Substitutions in a helical minibinder against a DUF47 family protein

The starting design was a 94-residue minibinder with three helices, modelled against a DUF47 family protein from Candidatus Nanopusillus sp. All structures and binding outcomes described here were computed, and none was measured in an assay.

Target sequence: MGIMPDIFRIFRGGGKSFEEIKNTTKSSQSVENVILQRINNKIREFEEHIAKIEKLNIKEEMLSNNNLTEEQIKELSEVVSSLNLLLDIFLDIKNYIVEYVKEIQNNPYIPPTQRAEIINTLKTNLYNVKKKIEKTFIEVEFFVEKLNFM

Starting design: SQEEVRKELKKAIQEEIEALLEAFPVSTPEQKKDLLKDILKLRRQYRKALLASNDDEDEDDEEFIEKEFDEEIIEQLKELIELLEEIIKEAEEQ

Co-folded model of the target and the binder:
Amino acid sequence: MGIMPDIFRIFRGGGKSFEEIKNTTKSSQSVENVILQRINNKIREFEEHIAKIEKLNIKEEMLSNNNLTEEQIKELSEVVSSLNLLLDIFLDIKNYIVEYVKEIQNNPYIPPTQRAEIINTLKTNLYNVKKKIEKTFIEVEFFVEKLNFM
Amino acid sequence: SQEEVRKELKKAIQEEIEALLEAFPVSTPEQKKDLLKDILKLRRQYRKALLASNDDEDEDDEEFIEKEFDEEIIEQLKELIELLEEIIKEAEEQ
């Protein structure tokens, strides 16, 4: 019973009350739960930056000349900043998941079937993070292709 | 094998993207417009080649998590950042 609720909360960004995490972890697995909390925090941060990029409103009707406007340059600069942060956050999420997997694989108190379910959930959620990054590529590239670059 | 052909296709697409990115800063504005479209088209082709390779290959859990796919996402992010920085640089020089 113990780990599965916390894992499902990693990827909704919503299982985030510190007390819920503490209550599920007090019995035996505090190191794993600290790493899990780091994963949850990084996924929340990742989703905030994805949402920021998705909210960039490309005003194609403002493309009235051959050069980018100061507002478009500012928007592109903000996209660059967000993409750099996404790169760092993605690496953090991956590294924390690798660390967490090692911890649960070395925990003799986790049944093998429960361990397999946890790992499969983590793989699914890592895949979903990759899909969100790929969607972001498509959105940014669509914006860039629409700019009246010259 | 199919895997070797797919891997060579991905490598060929990536090498072409890199060549176009190297040409971008020194190209004329009209050439940059065409290079931009070609780079974005190649990036879309590269992503489609990646999706074709995800067709139910059996990987153990540790291999999946440590797979080179993470390196491919990182590479694609860095390339997009580089392209955007060149576009910003060109716009600021106008």

Helix 3 of the binder lay along a largely hydrophobic target surface that included Val80, Leu83, Leu87, Phe90 and Phe137. From helix 2, binder Arg43 and Arg47 formed salt bridges with target Glu141, and binder Arg44 formed one with target Glu145. In the loop between these helices, binder Asp61 paired with target Lys123. Each design was made from the best one so far, called the reference, and compared with it. The starting design was the first reference.

Design 1. For binding to the target, Arg47Leu/Asp61His/Ile74Val/Gln94Val was predicted to be harmful. Binder Leu47 still touched target Phe137 and His61 still touched target Ile119, but the salt bridges to target Glu141 and Lys123 were gone from these positions. In helix 3, the shorter Val74 no longer reached target Leu91, and the terminal Val94 lost contact with target Asn67. Losing the charge pairs was a plausible cause, although the four effects could not be separated.

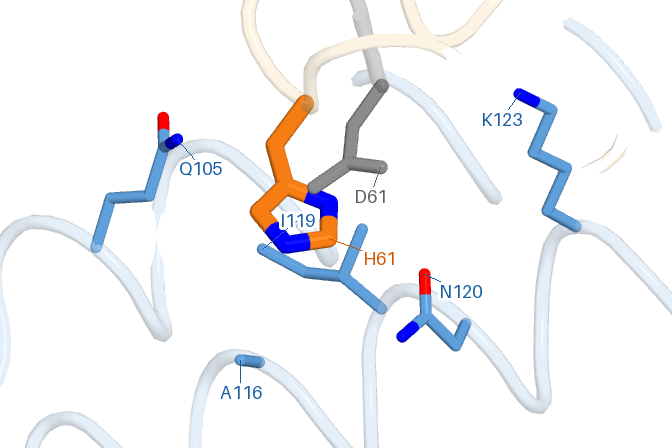
Asp61His near target Ile119 and Lys123, with the old side chain in gray, the new one in orange and target residues in blue. The close-ups each come from a single predicted structure, whose polar contacts are dashed; the text goes by what most predictions agree on, which may be fewer bonds.

Design 2. The Arg43Lys change was predicted to hurt binding. Binder Arg43 had rested against target Glu141 and formed a salt bridge with it, whereas Lys43 made no lasting contact. Binder Arg44 picked up a bridge to Glu141, but several helix 3 contacts were lost. Since the charge was conserved, the position probably depended on arginine's longer reach and its broad, hydrogen-bonding guanidinium group.

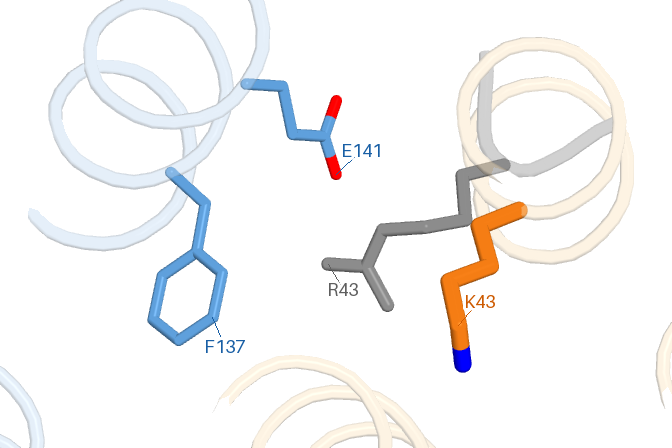
Arg43Lys with target Phe137 and Glu141.

Design 3. With Glu90Tyr, the binder was expected to bind the target better. Binder Glu90, near the end of helix 3, had touched target Phe149 and Met150. Tyr90 gave up Met150 but lay against Phe149 and formed a hydrogen bond to its backbone. An aromatic ring with a polar tip likely suited this nonpolar loop better than a carboxylate did. This design became the reference.

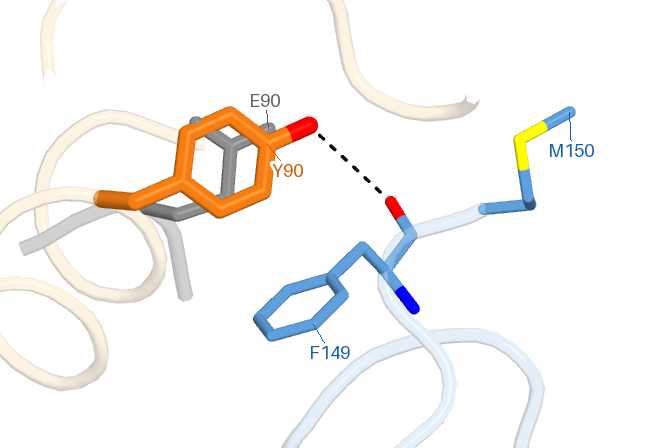
Glu90Tyr with target Phe149 and Met150.

Design 4. With Phe24Gly/Leu51Phe/Asp61Met/Ala91Ser, predicted affinity for the target decreased. Binder Phe51 made new contacts with target Lys130, Glu134 and Phe137, and Met61 spread over target Val101, Ile119, Leu122 and Lys123. However, Met61 could not form the salt bridge, and Gly24 removed the helix 1 ring that had touched target Phe149. Ser91 kept the contacts of alanine. The added contacts apparently did not offset the losses, and glycine may also have loosened helix 1.

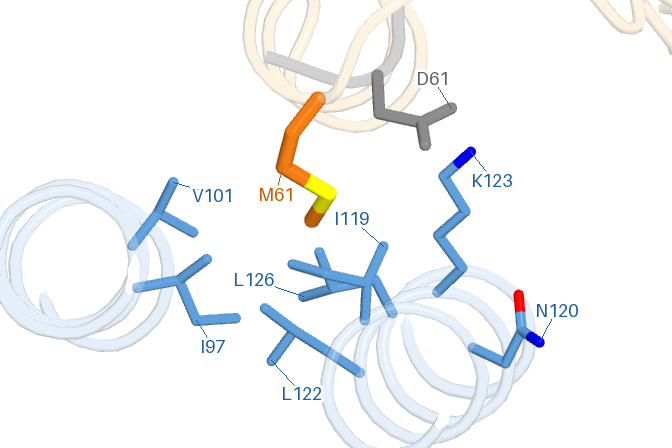
Asp61Met with target Val101, Ile119, Leu122 and Lys123.

Design 5. Relative to the reference, Asp34Glu/Asp70Tyr/Leu77Gly/Glu86Leu seemed to strongly disfavor formation of the modelled complex. The binder could not be placed reliably, so its new contacts were unknown. Of the four replaced residues, only Leu77 had made lasting contacts in the reference, with target Leu83, Leu87 and Phe137. Glycine would empty that hydrophobic site and weaken helix 3, making it the likeliest cause, though it was not tested alone.

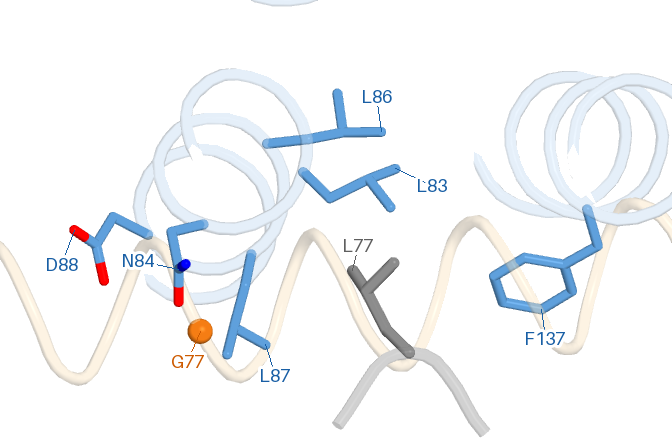
Leu77Gly, laid onto the reference pose, with target Leu83, Leu87 and Phe137.

Design 6. For binding, Leu40Met/Glu66Ile/Asp70Ala/Glu85Thr was predicted to be very harmful. Binder Met40 retained target Glu141 and Glu145, while Ile66 in the loop gained target Ile97, Leu122, Lys123 and Leu126. Ala70 only grazed target Lys94, and Thr85 weakened the contact with target Val80. The binder shifted, and its Arg43, Phe64 and Ile65 each lost a contact. The new hydrophobic loop residue may have competed with its neighbors for the same surface.

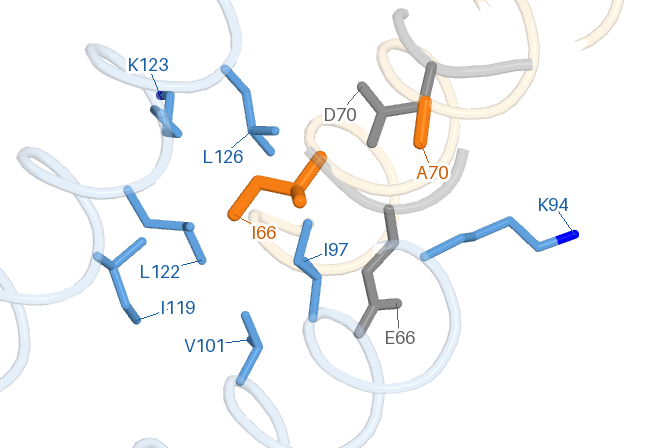
Glu66Ile and Asp70Ala, with the old binder laid onto the new pose, near target Lys94, Ile97, Leu122 and Leu126.

Design 7. The Arg43Pro change was predicted to hurt binding severely. The salt bridge from this position to target Glu141 disappeared and the binder moved, separating its Ile73 from target Phe90 and Ile133 and its Ile74 from target Leu87. Proline lacks a backbone amide hydrogen and probably also distorted helix 2, which would explain a larger penalty than with lysine.

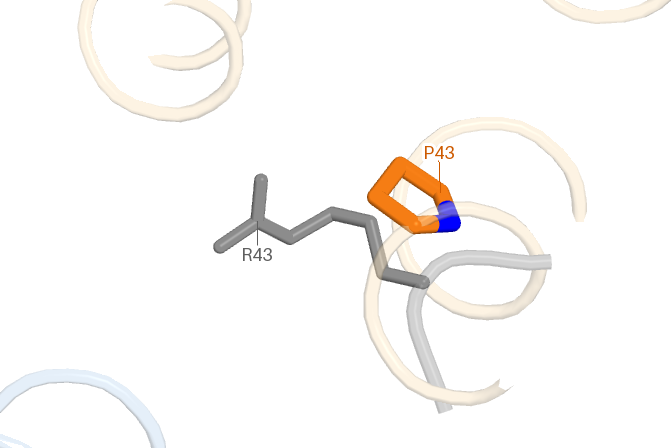
Arg43Pro, with the old binder laid onto the new pose and no target residue close enough to be drawn.

Design 8. With Phe64Trp, the binder was expected to bind about equally well. Phe64 in the binder loop had touched target Lys123, and the larger indole also reached target Ile119, Leu122 and Leu126. The site accommodated either ring, and the contacts did not explain why wider coverage brought no gain. Phe64 was retained.

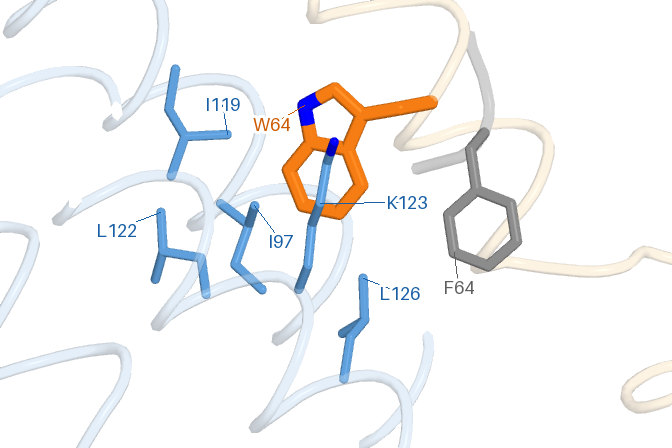
Phe64Trp with target Ile119, Leu122, Lys123 and Leu126.

Design 9. With Leu36Ile/Ile65Leu/Lys67Glu/Asp70Tyr, predicted affinity increased. Binder positions 67 and 70, early in helix 3, had made no lasting contacts in the reference. Glu67 now formed a salt bridge with target Lys94, and Tyr70 lay against target Phe90 and Lys94. Leu65 exchanged target Ile97 and Leu126 for Val101. Ile36 kept target Phe149 but left Val144, which binder Leu40 took up. An opposite charge and an aromatic ring around target Lys94 offered a reasonable explanation, although neither was isolated. The result also suggested that Asp70Tyr alone had not caused the outcome of design 5. All four substitutions were carried into the new reference.

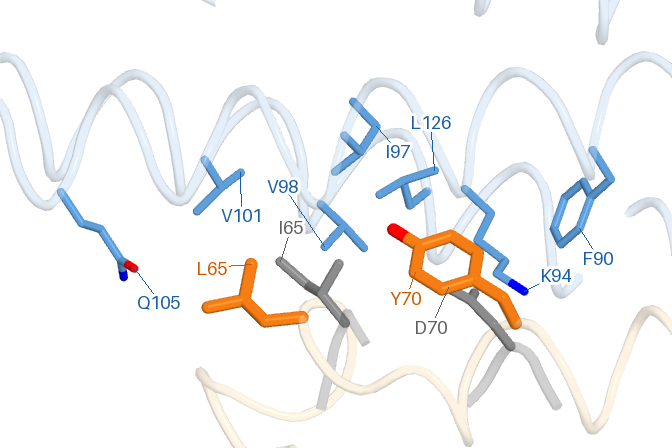
Ile65Leu and Asp70Tyr with target Phe90, Lys94, Ile97 and Val101.

Design 10. Compared with this reference, Leu40Ile/Glu59Ala/Tyr70Arg/Ile87Leu was predicted to strongly disfavor complex formation. No dependable binding geometry emerged. Arg70 replaced the ring beside target Phe90 with a positive charge that could repel target Lys94. The substitutions at binder positions 40 and 87 also reshaped side chains that had touched target Val144 and Phe149, respectively, while Glu59 had only brushed target Lys123. The cause remained unresolved.

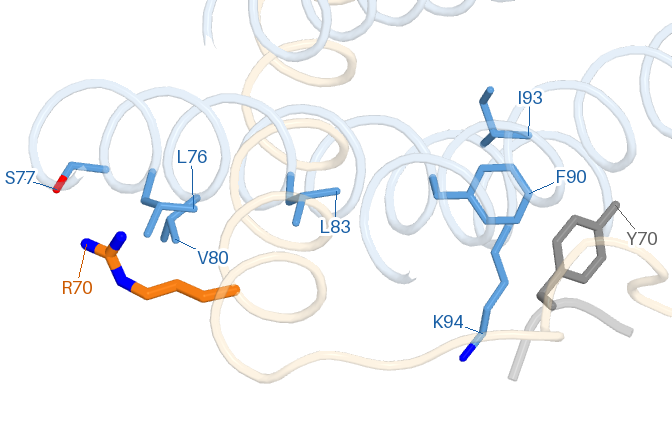
Tyr70Arg, laid onto the reference pose, with target Phe90, Ile93 and Lys94.

Design 11. For modelled binding, Lys32Arg/Arg43Ile/Asp61Asn/Ile87Val was very harmful. Binder position 32 remained without a lasting contact, and Val87 preserved the one with target Phe149. The clearest changes were electrostatic: neutral Ile43 and Asn61 only grazed target Glu141 and Lys123, respectively, where their predecessors had formed salt bridges. These losses probably accounted for much of the decline, consistent with the earlier substitutions at position 43.

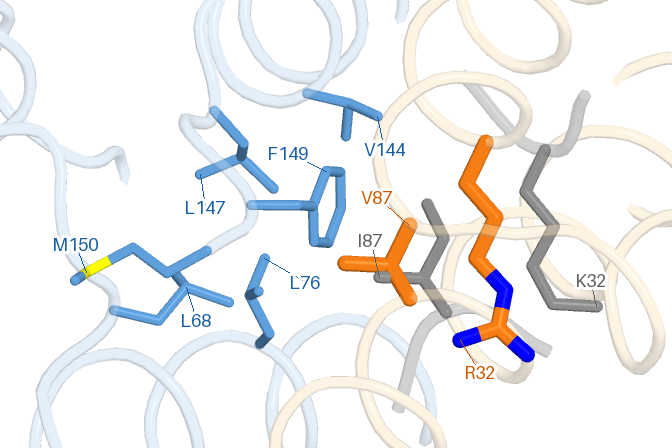
Ile87Val and Lys32Arg with target Val144, Leu147, Phe149 and Met150.

Design 12. The Lys78Glu change was roughly neutral for predicted binding. Binder Lys78 in helix 3 had leaned against target Leu87, and Glu78 made only slight contact with it. Neither had a charged partner on the target, which probably explained the tolerance of charge reversal. Lys78 was retained.

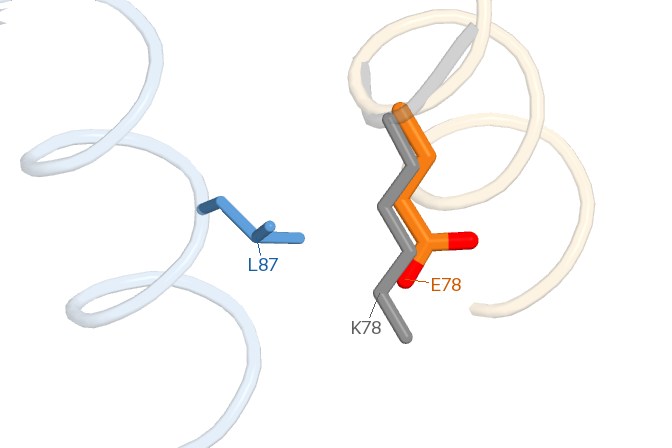
Lys78Glu with target Leu87.

Design 13. With Arg44Lys/Arg47Asn/Asp61Gln/Leu84Ser, the binder was expected to bind far worse. Binder Lys44 kept the salt bridge to target Glu145. Asn47 touched target Ile138 but offered Glu141 only a hydrogen bond, and Gln61 lost the bridge to target Lys123. Ser84 touched target Leu76 instead of Val80, placing a small polar group on a hydrophobic surface. Weaker charge pairing and poorer nonpolar burial may both have contributed.

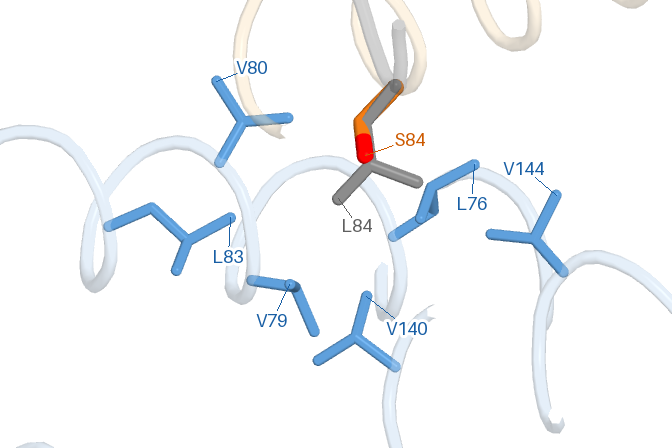
Leu84Ser with target Leu76, Val80 and Leu83.

Design 14. With Asp58His/Asp61Ile/Phe69Glu/Leu84Met, computed affinity fell sharply, and the position of the binder was too uncertain to assign contacts. The substitutions removed two acidic loop residues near target Lys123, including its salt-bridge partner Asp61. They also removed binder Phe69, which had rested against target Tyr127 and Lys130, and altered the side chain facing target Val80. Any of these could have contributed.

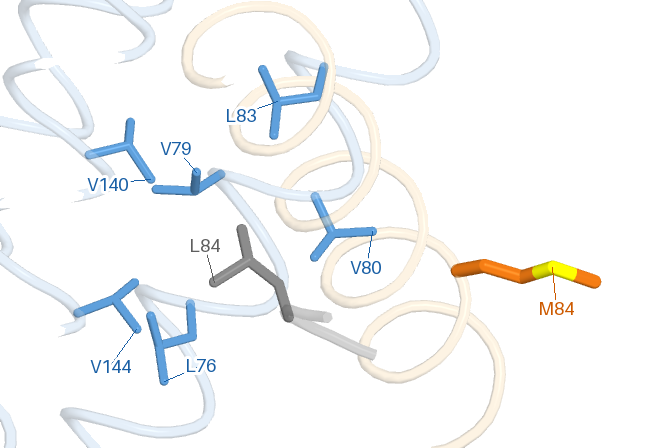
Leu84Met, laid onto the reference pose, with target Val80, Leu83 and Val140.

Design 15. Relative to the reference, Leu80Tyr appeared to disfavor the predicted complex. Binder Leu80 had fitted among target Leu83, Phe137 and Val140. Tyr80 lost Leu83 and extended toward target Glu141, against which binder Arg43 no longer packed. The larger, more polar side chain probably fitted this site poorly and crowded the neighboring charge pair.

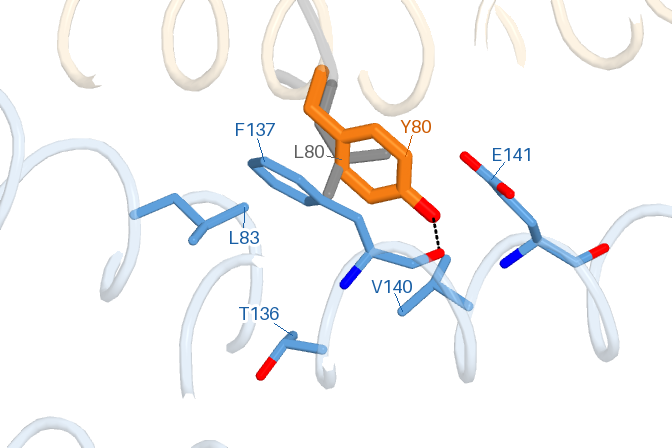
Leu80Tyr with target Leu83, Phe137, Val140 and Glu141.

Design 9 was the best overall. It carried Leu36Ile/Ile65Leu/Lys67Glu/Asp70Tyr/Glu90Tyr, had a confidently modelled interface and was predicted to bind better than the starting design.

Final design: SQEEVRKELKKAIQEEIEALLEAFPVSTPEQKKDLIKDILKLRRQYRKALLASNDDEDEDDEEFLEEEFYEEIIEQLKELIELLEEIIKYAEEQ

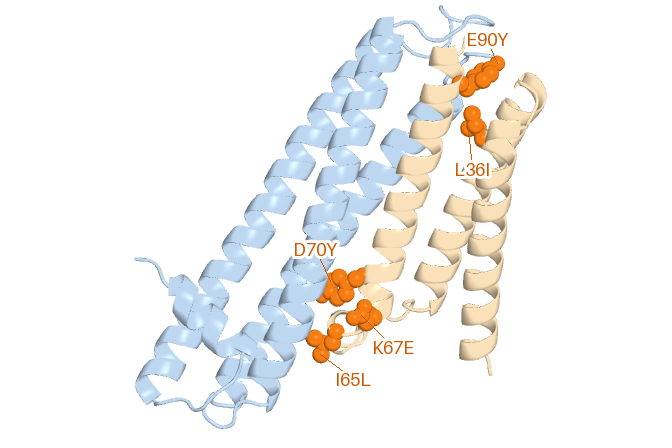
The final complex, with the target in pale blue, the binder in pale orange and side chains that differ from the start as orange spheres.

For this target, the predictions favored a hydrophobic helix flanked by specific charge pairs. Binder Ile73, Ile74, Leu77, Leu80, Ile81, Leu84 and Ile88 formed the nonpolar center, covering target residues from Leu76 to Phe137, with leucine preferred over tyrosine at position 80. The best-supported charged residue was binder Arg43 opposite target Glu141, where even lysine fell short. Binder Arg47 reinforced that pairing, and Arg44 engaged target Glu145. Every design that replaced binder Asp61, the partner of target Lys123, fared worse, although that position was never changed alone.

At the ends of helix 3, the predictions favored binder Tyr90 against target Phe149 and, as part of a combined change, Glu67 and Tyr70 around target Lys94. Binder position 64 accepted phenylalanine or tryptophan, and position 78 either charge. The changes to avoid were proline in helix 2, extra bulk at position 80 and, on evidence from combined substitutions, glycine or serine in the hydrophobic center and the exchange of salt bridges for nonpolar contact.